Fitting an antibody to a DUF4019 domain

The surface this antibody covers is a stretch of beta sheet with a helix at one side. Small alanine, glycine and threonine residues run along one strand, with aromatic and aliphatic side chains nearby and an aspartate on the helix. It belongs to a DUF4019 domain-containing protein from Pseudomonadota.

Target sequence: MTKRLFAILLLLLVTHAVHADDSEILQKVESSARSWLEFVDRGQYQESWENSSPLLRTKIPEAVWIKSLTTLRSSRGAINTRFIATAGATKSLSGFPDGDYVVLQFYTTFTGKGLILETVTLVKAADESWQVCDYVIK

Starting antibody Fv: VH: EVQLVQSGAELKKPGESLKISCKASGYDFLKSHVVWVRQMPGEGLEWMGSIFPGISEPRYSLSFEGRVTFSVDKSTTTAYLQWSSLKVSDSAIYYCARRPISISSGNPLDPWGQGTLVTVSS VL: DIVMTQSPSSLSASVGDRVTITCRASQSIGDFLNWYQQKPGKAPKVLIYAASNRPSGIPSRFSGSGSGSHFTLTISSLQPEDFATYYCQEDLMNTPGTFGQGTKVEIK

Folding the sequences together gives this model.
């Protein structure tokens, strides 16, 4: 009886740890995405490129990146709110080598502007950090 | 525990308006999408679109944009699907479903409402 | 929009048979693929998520595999309660969640 009660307690602790780990991973990835997005929001497009994954920097030259973000973001004004809408993990993503990826989508509003959907893709680096490798606005 | 309970079957005529409901309970209504899915008689599942209650922002598939309206009432944790003018071709079962936000468990539609049968006939 | 194509559209099988259903996406969707089971008169139920993961309570005879644009649902030994329609669904976040047309599994 004592061993079965101990096993039940152990099972409950394991399930709590797994649940907490999922929430912790999402918080870590979202925090990394939001920190990177601050460069974009402030018009620091060179810094956004420099602080991105090598996957992004290899695919898109810095000058092309700066021009693209200037076109996409310079006319939108200040961020009003950015609200996470979806998250998902995958090991296989079109246009990228196999790896650990998280795709986040944000509903984002700008002062005096309508709602947009921002998609931020992050890859897990060797040091366990999450680095932005793709950014799309719709 | 986590439940979506839909309003009852409807018998309508072409040109009439209709608003059907999906009452959510057992989870944070503001932090998951509500998805609407159509299933015509003998047919498969069709994604109509979704609404995110936290900002009341609907997204529609191309086939349904301009045809239907999604809305929410945050105080009653209820999502709505609405037509301004029904057609016979709107006859179908309509499901609501929750799409959660999670990294490790994916984002499958879970749970589903029981469905609302809408019959539109002259 | 992403087109999801299931094969076959229907099949007849006996209890104990191994059943394989395939789903092909018109573009790569990574692991963003779900499988649902629907019995007549009932709402669909999650069977497999993220291509290969089985939710708690789903029998181990159900397995999912594949990534990118080609996916497979396998039922290793068909049971009487498995006669249903099966749907794949792409879950790629920057597109609508498109369903395959369904595969009806019937008793032979």
């Amino acid at each position: 009886m004592t061993k079965r009660l101990f096993a039940i307690l152990l099972l409950l602790l394991v399930t709590h740890a797994v649940h907490a780990d999922d929430s912790e991973i999402l918080q870590k990835v979202e925090s990394s995405a939001r920190s990177w997005l601050e460069f974009v929001d402030r018009g620091q497009y060179q810094e956004s490129w420099e602080n991105s994954s090598p996957l992004l920097r290899t695919k898109i030259p810095e000058a092309v990146w700066i021009k693209s973000l200037t076109t996409l973001r310079s006319s939108r004004g200040a961020i009003n709110t950015r609200f996470i809408a979806t998250a998902g993990a995958t090991k296989s993503l079109s246009g990228f080598p196999d790896g650990d990826y998280v795709v986040l989508q944000f509903y984002t509003t700008f002062t005096g502007k309508g709602l947009i959907l921002e998609t931020v893709t992050l890859v897990k680096a060797a040091d366990e950090s999450w680095q932005v490798c793709d950014y799309v606005i719709k | 525990e986590v439940q979506l309970v839909q309003s009852g079957a409807e018998l309508k005529k072409p040109g009439e308006s209709l608003k059907i409901s999906c009452k959510a309970s057992g989870y944070d209504f503001l932090k998951s999408h509500v998805v609407w899915v159509r299933q015509m008689p003998g047919e498969g599942l069709e994604w109509m679109g979704s609404i995110f209650p936290g900002i009341s922002e609907p997204r529609y598939s191309l086939s349904f944009e301009g045809r239907v309206t999604f809305s929410v009432d945050k105080s009653t944790t209820t999502a709505y699907l609405q037509w301004s003018s029904l057609k016979v071709s709107d006859s179908a079962i309509y499901y609501c479903a929750r799409r959660p936000i999670s990294i490790s468990s994916g984002n499958p539609l879970d749970p589903w409402g029981q469905g609302t049968l809408v019959t539109v006939s002259s | 929009d992403i087109v999801m194509t299931q094969s076959p559209s229907s099949l007849s099988a006996s209890v104990g048979d191994r059943v394989t259903i395939t789903c092909r996406a018109s573009q790569s969707i990574g692991d963003f693929l779900n499988w649902y089971q629907q019995k007549p008169g009932k709402a669909p139920k999650v069977l497999i998520y993220a291509a290969s993961n089985r939710p708690s309570g789903i029998p181990s005879r159900f397995s999912g595999s594949g990534s990118g644009s080609h996916f497979t649902l396998t039922i290793s030994s068909l049971q009487p309660e498995d006669f249903a329609t099966y749907y794949c669904q792409e879950d790629l976040m920057n597109t609508p969640g498109t369903f395959g047309q369904g595969t009806k599994v019937e008793i032979k």

Every structure and outcome here is computed, and none has been measured in a lab. Antibody residues are marked heavy or light, and all others belong to the target. Numbering runs sequentially along each chain, with no antibody numbering scheme. Each mutant is built from, and compared with, the best design so far, called the working design.

Would heavy I103->R help or hurt the interaction? Prediction: it hurts. This CDR-H3 isoleucine rests against a hydrophobic patch formed by I25, L26 and V102. With arginine, the antibody cannot be placed reliably on the target, plausibly because a long, charged side chain suits that patch poorly. The isoleucine stays.

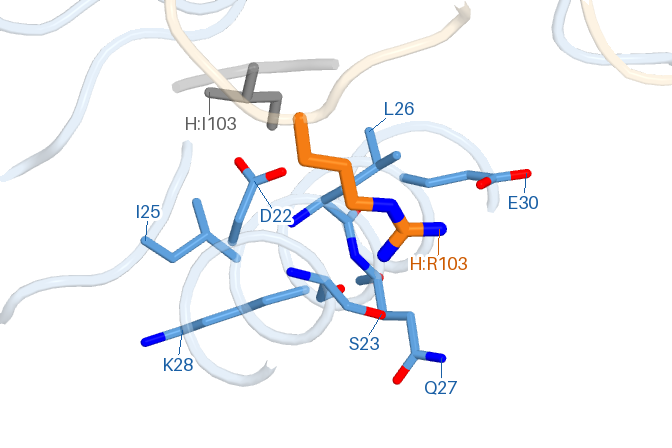
Heavy I103->R, laid onto the earlier pose near target I25 and L26, with the old side chain gray, the new one orange and target residues blue. Each close-up shows one of several predicted models, with close polar atoms joined by dashes; the discussion ignores those that don't recur across predictions.

Is it true that heavy I55->F/heavy I103->W binds more poorly than the working design? Prediction: yes, far more poorly. Heavy I55 in CDR-H2 lies against F83, Y107 and L115, so both changes put bigger rings into existing hydrophobic contacts. No dependable binding pose emerges. Crowding is a reasonable guess, though neither change can be blamed alone. Both are dropped.

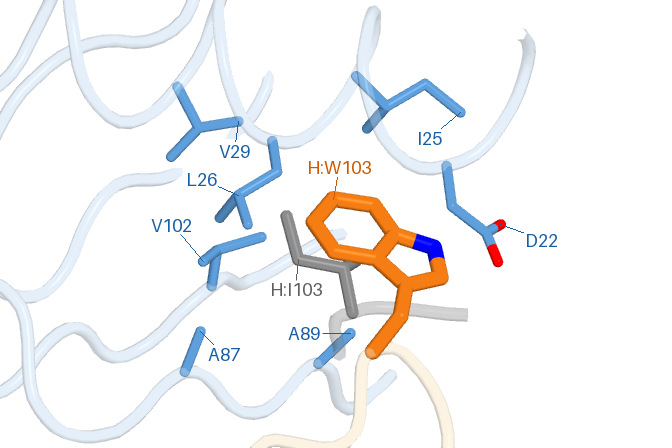
Heavy I103->W beside target I25, L26 and V102.

What is the verdict on light P55->A/light M93->P? Prediction: strongly detrimental. Light P55 in CDR-L2 has no consistent contact with the target. Light M93 in CDR-L3 covers T86, A87, G88, target V103 and Q105, and its backbone hydrogen bonds to Q105. Proline has less reach and no backbone NH, which could matter, but the mutant's pose is too uncertain to tell. Neither change is kept.

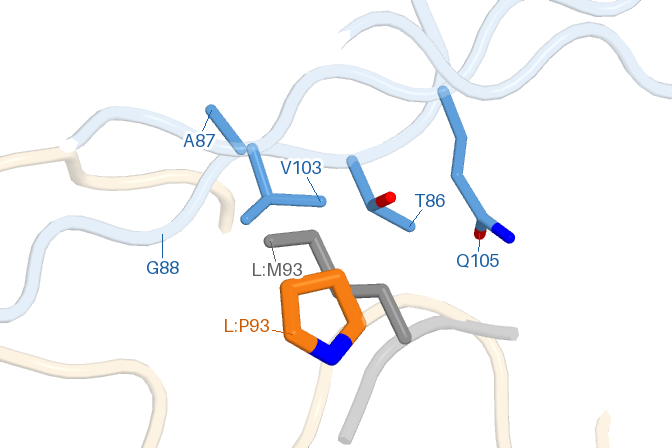
Light M93->P beside target T86, A87, G88, V103 and Q105.

After heavy G54->L, how well does the antibody bind? Prediction: probably better than before. Glycine at this CDR-H2 position only grazes F83, while leucine settles against it. The gain likely comes from burying more of that nonpolar side chain. Heavy L54 joins the working design.

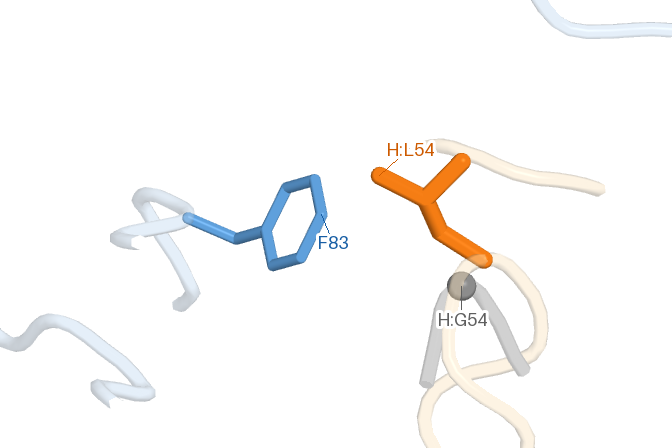
Heavy G54->L beside target F83.

Does heavy R59->Q help or hurt? Prediction: neither, really. The CDR-H2 arginine leans on Y107, and the shorter glutamine makes no lasting contact. The loss seems cheap, perhaps because other CDR-H2 residues also cover Y107. The working design keeps its arginine.

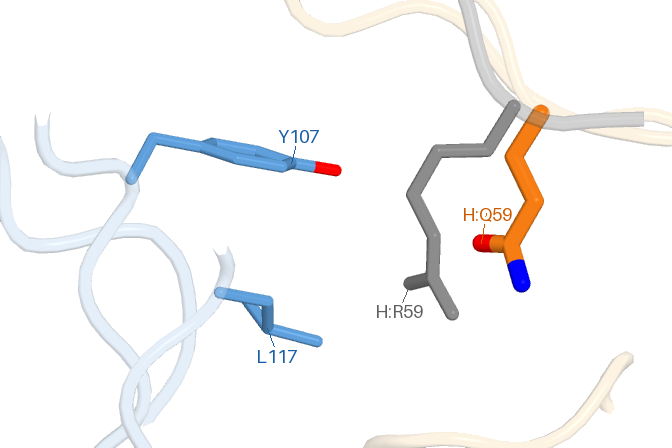
Heavy R59->Q near target Y107 and L117.

Would a colleague be right to expect weaker binding from heavy I103->Y/light N94->S? Prediction: yes, it is weaker. In the working design, heavy I103 contacts D22, L26 and V102, and its backbone hydrogen bonds to D22 and the A89 backbone. Tyrosine lies against L26 and A87 without those bonds, and heavy I101 loses touch with T86. In CDR-L3, light N94 only brushes Q105 and K138, and serine still brushes Q105. The contacts point toward the tyrosine without proving it responsible. Both changes are discarded.

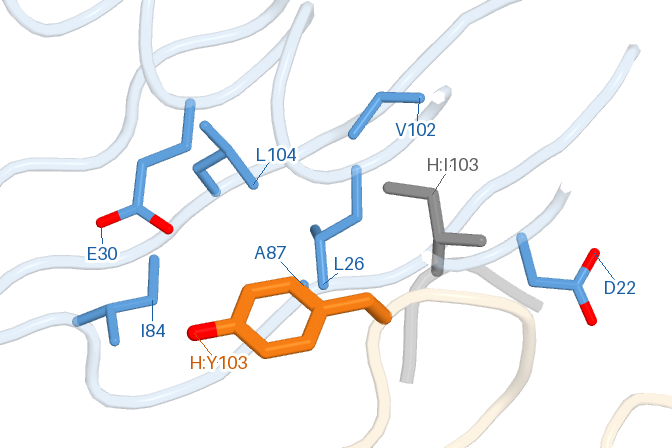
Heavy I103->Y among target D22, L26, A87 and V102.

What is the verdict on heavy I103->V/light F32->W? Prediction: beneficial. Valine sits against I25, L26 and V102 and keeps the backbone bond to D22, though not the one to A89. In CDR-L1, tryptophan covers G88, A89 and T90 as phenylalanine does, but also reaches target V103 and hydrogen bonds to the A89 backbone. A broad ring with an NH donor plausibly suits a strand whose small side chains leave the backbone accessible. Elsewhere, heavy F52 gains contact with I84 and heavy R59 leaves Y107. The credit cannot be divided, and both changes carry forward.

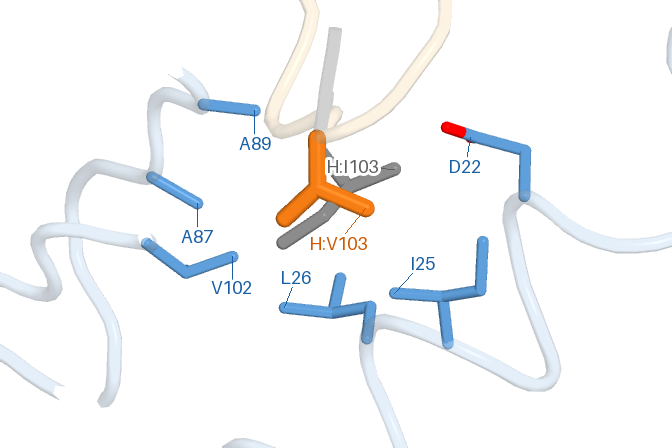
Heavy I103->V among target D22, I25, L26 and V102.

How well does the antibody bind after heavy E57->H/heavy S104->Y? Prediction: probably more tightly. Histidine in CDR-H2 meets Y107 and L115 just as glutamate does, without the negative charge. In CDR-H3, tyrosine gives up serine's side-chain hydrogen bond to D22, keeps the backbone one, and rests on I25 and A89. Heavy V103 regains its bond to A89 and the heavy S105 backbone bonds to D22, while hydrogen bonds from heavy S102 to D22 and light D31 to T90 disappear. Added burial and backbone bonding may outweigh those losses, though either change could drive the gain. Both enter the working design.

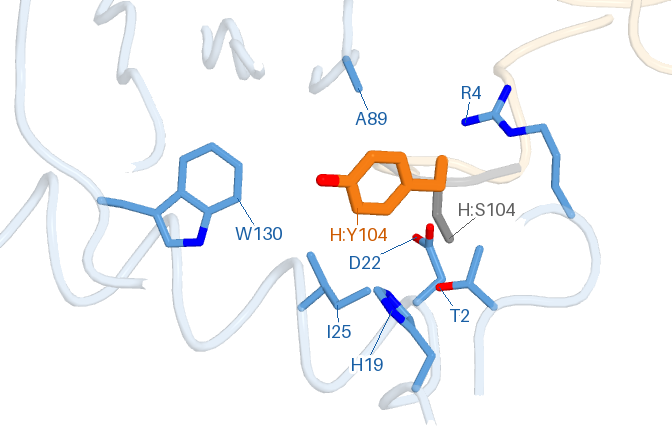
Heavy S104->Y near target D22, I25, A89 and W130.

Would light G30->N/light N94->L help or hurt? Prediction: it helps. Light N94 only skims Q105, whereas leucine lies against T86 and Y107 and bonds to Q105 through its backbone. Heavy R99 also picks up a hydrogen bond to T86. In CDR-L1, light G30 has no regular contact, and asparagine just grazes T90 and S92. The leucine's nonpolar contact looks the likelier contributor, but it is not tested alone. Both changes are kept.

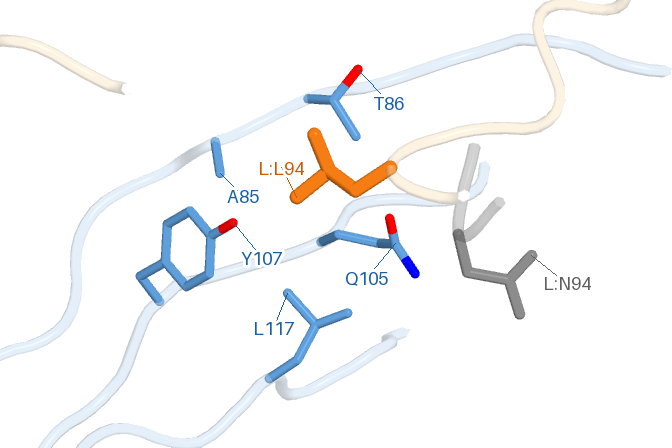
Light N94->L near target T86, Q105 and Y107, with the earlier antibody laid onto the new pose.

Is it true that heavy V103->F weakens binding? Prediction: yes. Valine contacts I25, L26 and V102 and makes backbone bonds to D22 and A89, but phenylalanine manages only a faint touch on D22. Heavy Y104 and heavy S105 lose their backbone bonds to D22, and heavy H33 no longer rests on A85. Being hydrophobic is apparently not enough here: the ring seems too bulky to let the loop seat. Valine stays.

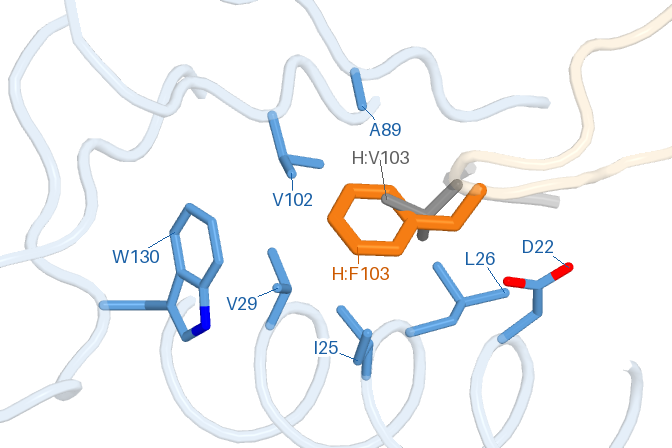
Heavy V103->F near target D22, I25, L26 and V102.

What is the verdict on heavy I101->V? Prediction: neutral. Both side chains at this CDR-H3 position lie against A85 and T86, suggesting that isoleucine's extra carbon adds little. The working design is unchanged.

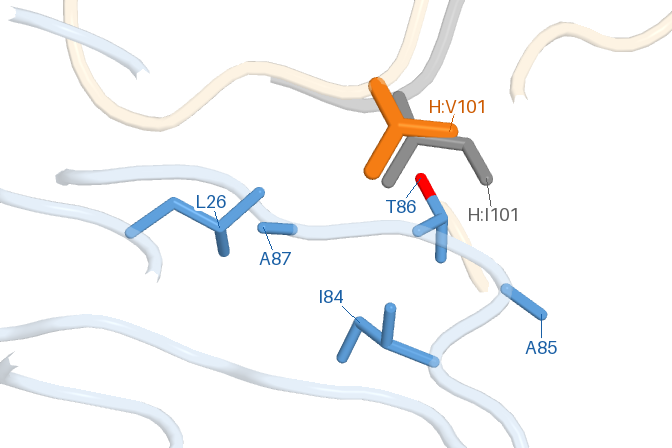
Heavy I101->V beside target A85, T86 and A87.

After heavy G106->Q/light M93->P, how well does the antibody bind? Prediction: probably less well than before. Neither residue at heavy position 106 in CDR-H3 engages the target consistently. Light M93 covers T86, A87, target V103 and Q105, while proline merely brushes T86 and Q105. Light L94 gains side-chain contact with Q105, but the bonds from heavy R99 to T86 and heavy S105 to D22 go. Thinner packing, the loss of a flexible glycine, or both may be responsible. The pair is dropped.

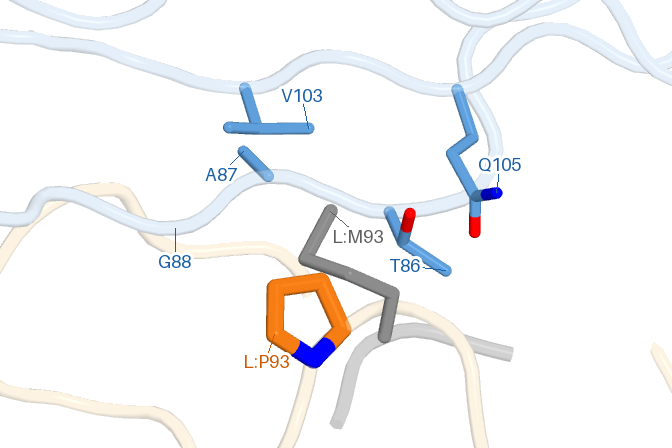
Light M93->P near target T86, A87, V103 and Q105.

Would heavy S105->Y help or hurt? Prediction: neither. This CDR-H3 position trades a backbone hydrogen bond to D22 for packing against the same residue, apparently an even exchange. Serine remains.

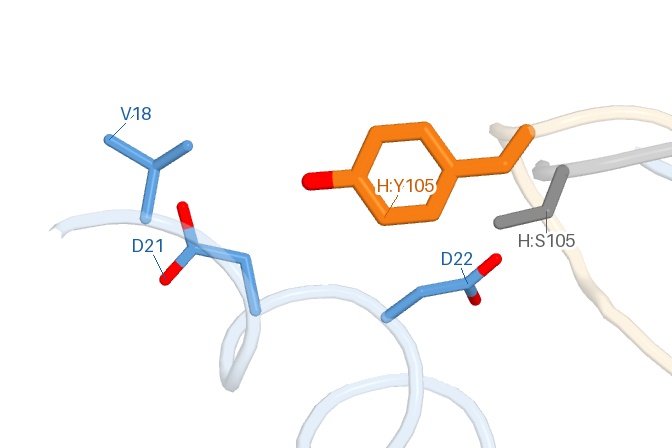
Heavy S105->Y near target V18, D21 and D22.

Would a colleague be right that light D91->T/light M93->P binds more poorly? Prediction: no, binding is comparable. Light position 91 in CDR-L3 has no stable target contact before or after. Proline keeps T86 but loses methionine's other contacts. Light L94 again settles against Q105, and heavy R99 and heavy S105 again lose their hydrogen bonds. The contacts do not clearly explain why this proline mutant fares better than the previous one. Neither change is adopted.

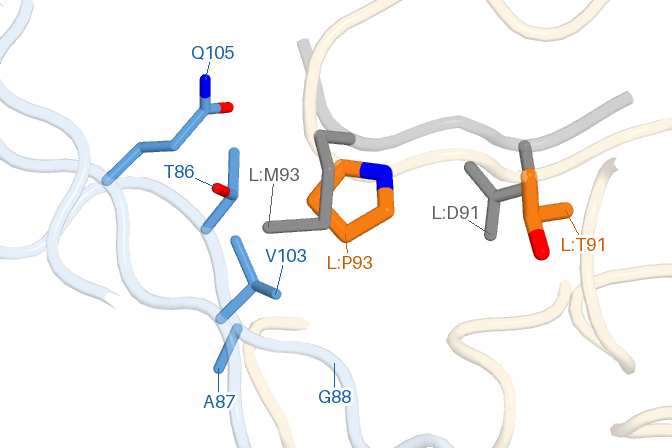
Light D91->T/light M93->P with target T86, A87, V103 and Q105.

What is the verdict on heavy R99->K? Prediction: neutral. Lysine preserves the positive charge in CDR-H3 but loses arginine's hydrogen bond to T86, while light L94 gains contact with L117. That bond appears dispensable, or at least easily offset. Arginine stays.

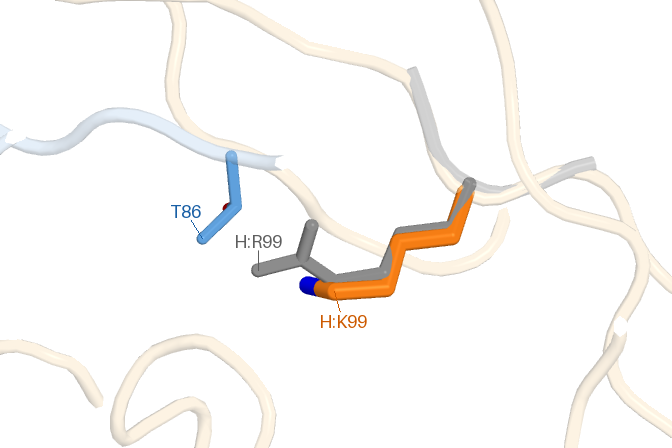
Heavy R99->K near target T86.

The best design overall combines heavy G54->L/E57->H/I103->V/S104->Y with light G30->N/F32->W/N94->L. It is predicted to bind far better than the starting antibody, and its interface is modelled with confidence.

Final sequence: VH: EVQLVQSGAELKKPGESLKISCKASGYDFLKSHVVWVRQMPGEGLEWMGSIFPLISHPRYSLSFEGRVTFSVDKSTTTAYLQWSSLKVSDSAIYYCARRPISVYSGNPLDPWGQGTLVTVSS VL: DIVMTQSPSSLSASVGDRVTITCRASQSINDWLNWYQQKPGKAPKVLIYAASNRPSGIPSRFSGSGSGSHFTLTISSLQPEDFATYYCQEDLMLTPGTFGQGTKVEIK

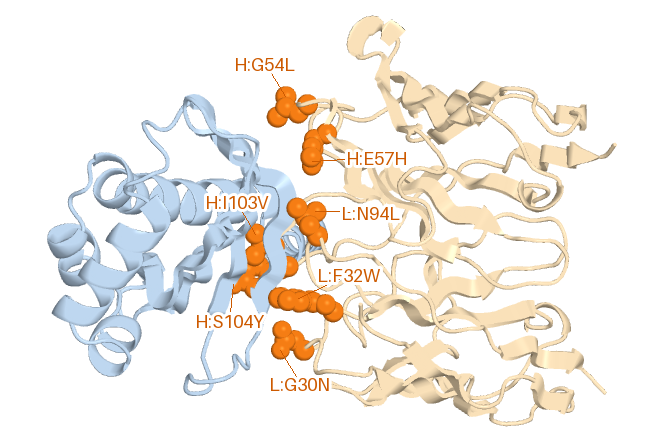
The whole final complex, with the target pale blue, the antibody pale orange and the side chains that differ from the start as orange spheres.

So what does this target want? The predictions favor a compact, branched hydrophobic residue, valine or isoleucine, at heavy 103 against I25, L26 and V102, with the CDR-H3 backbone bonding to D22 and A89. Around F83, Y107 and L115 they favor largely nonpolar cover from heavy F52, heavy L54 and heavy I55, with the leucine the only gain traced to a single change. Along the sheet, heavy H33 and heavy N107 bond to the target backbone, and heavy 101 takes isoleucine or valine. Tryptophan at light 32, tyrosine at heavy 104 and leucine at light 94 add broader contact, though each is favored only as half of a pair.

The predictions argue against arginine or aromatic rings at heavy 103. They also make methionine the safer choice at light 93, since proline appears in two poorer mutants and one neutral one. There is more freedom at heavy 59, heavy 99 and heavy 105, where the changes tried leave predicted binding about the same.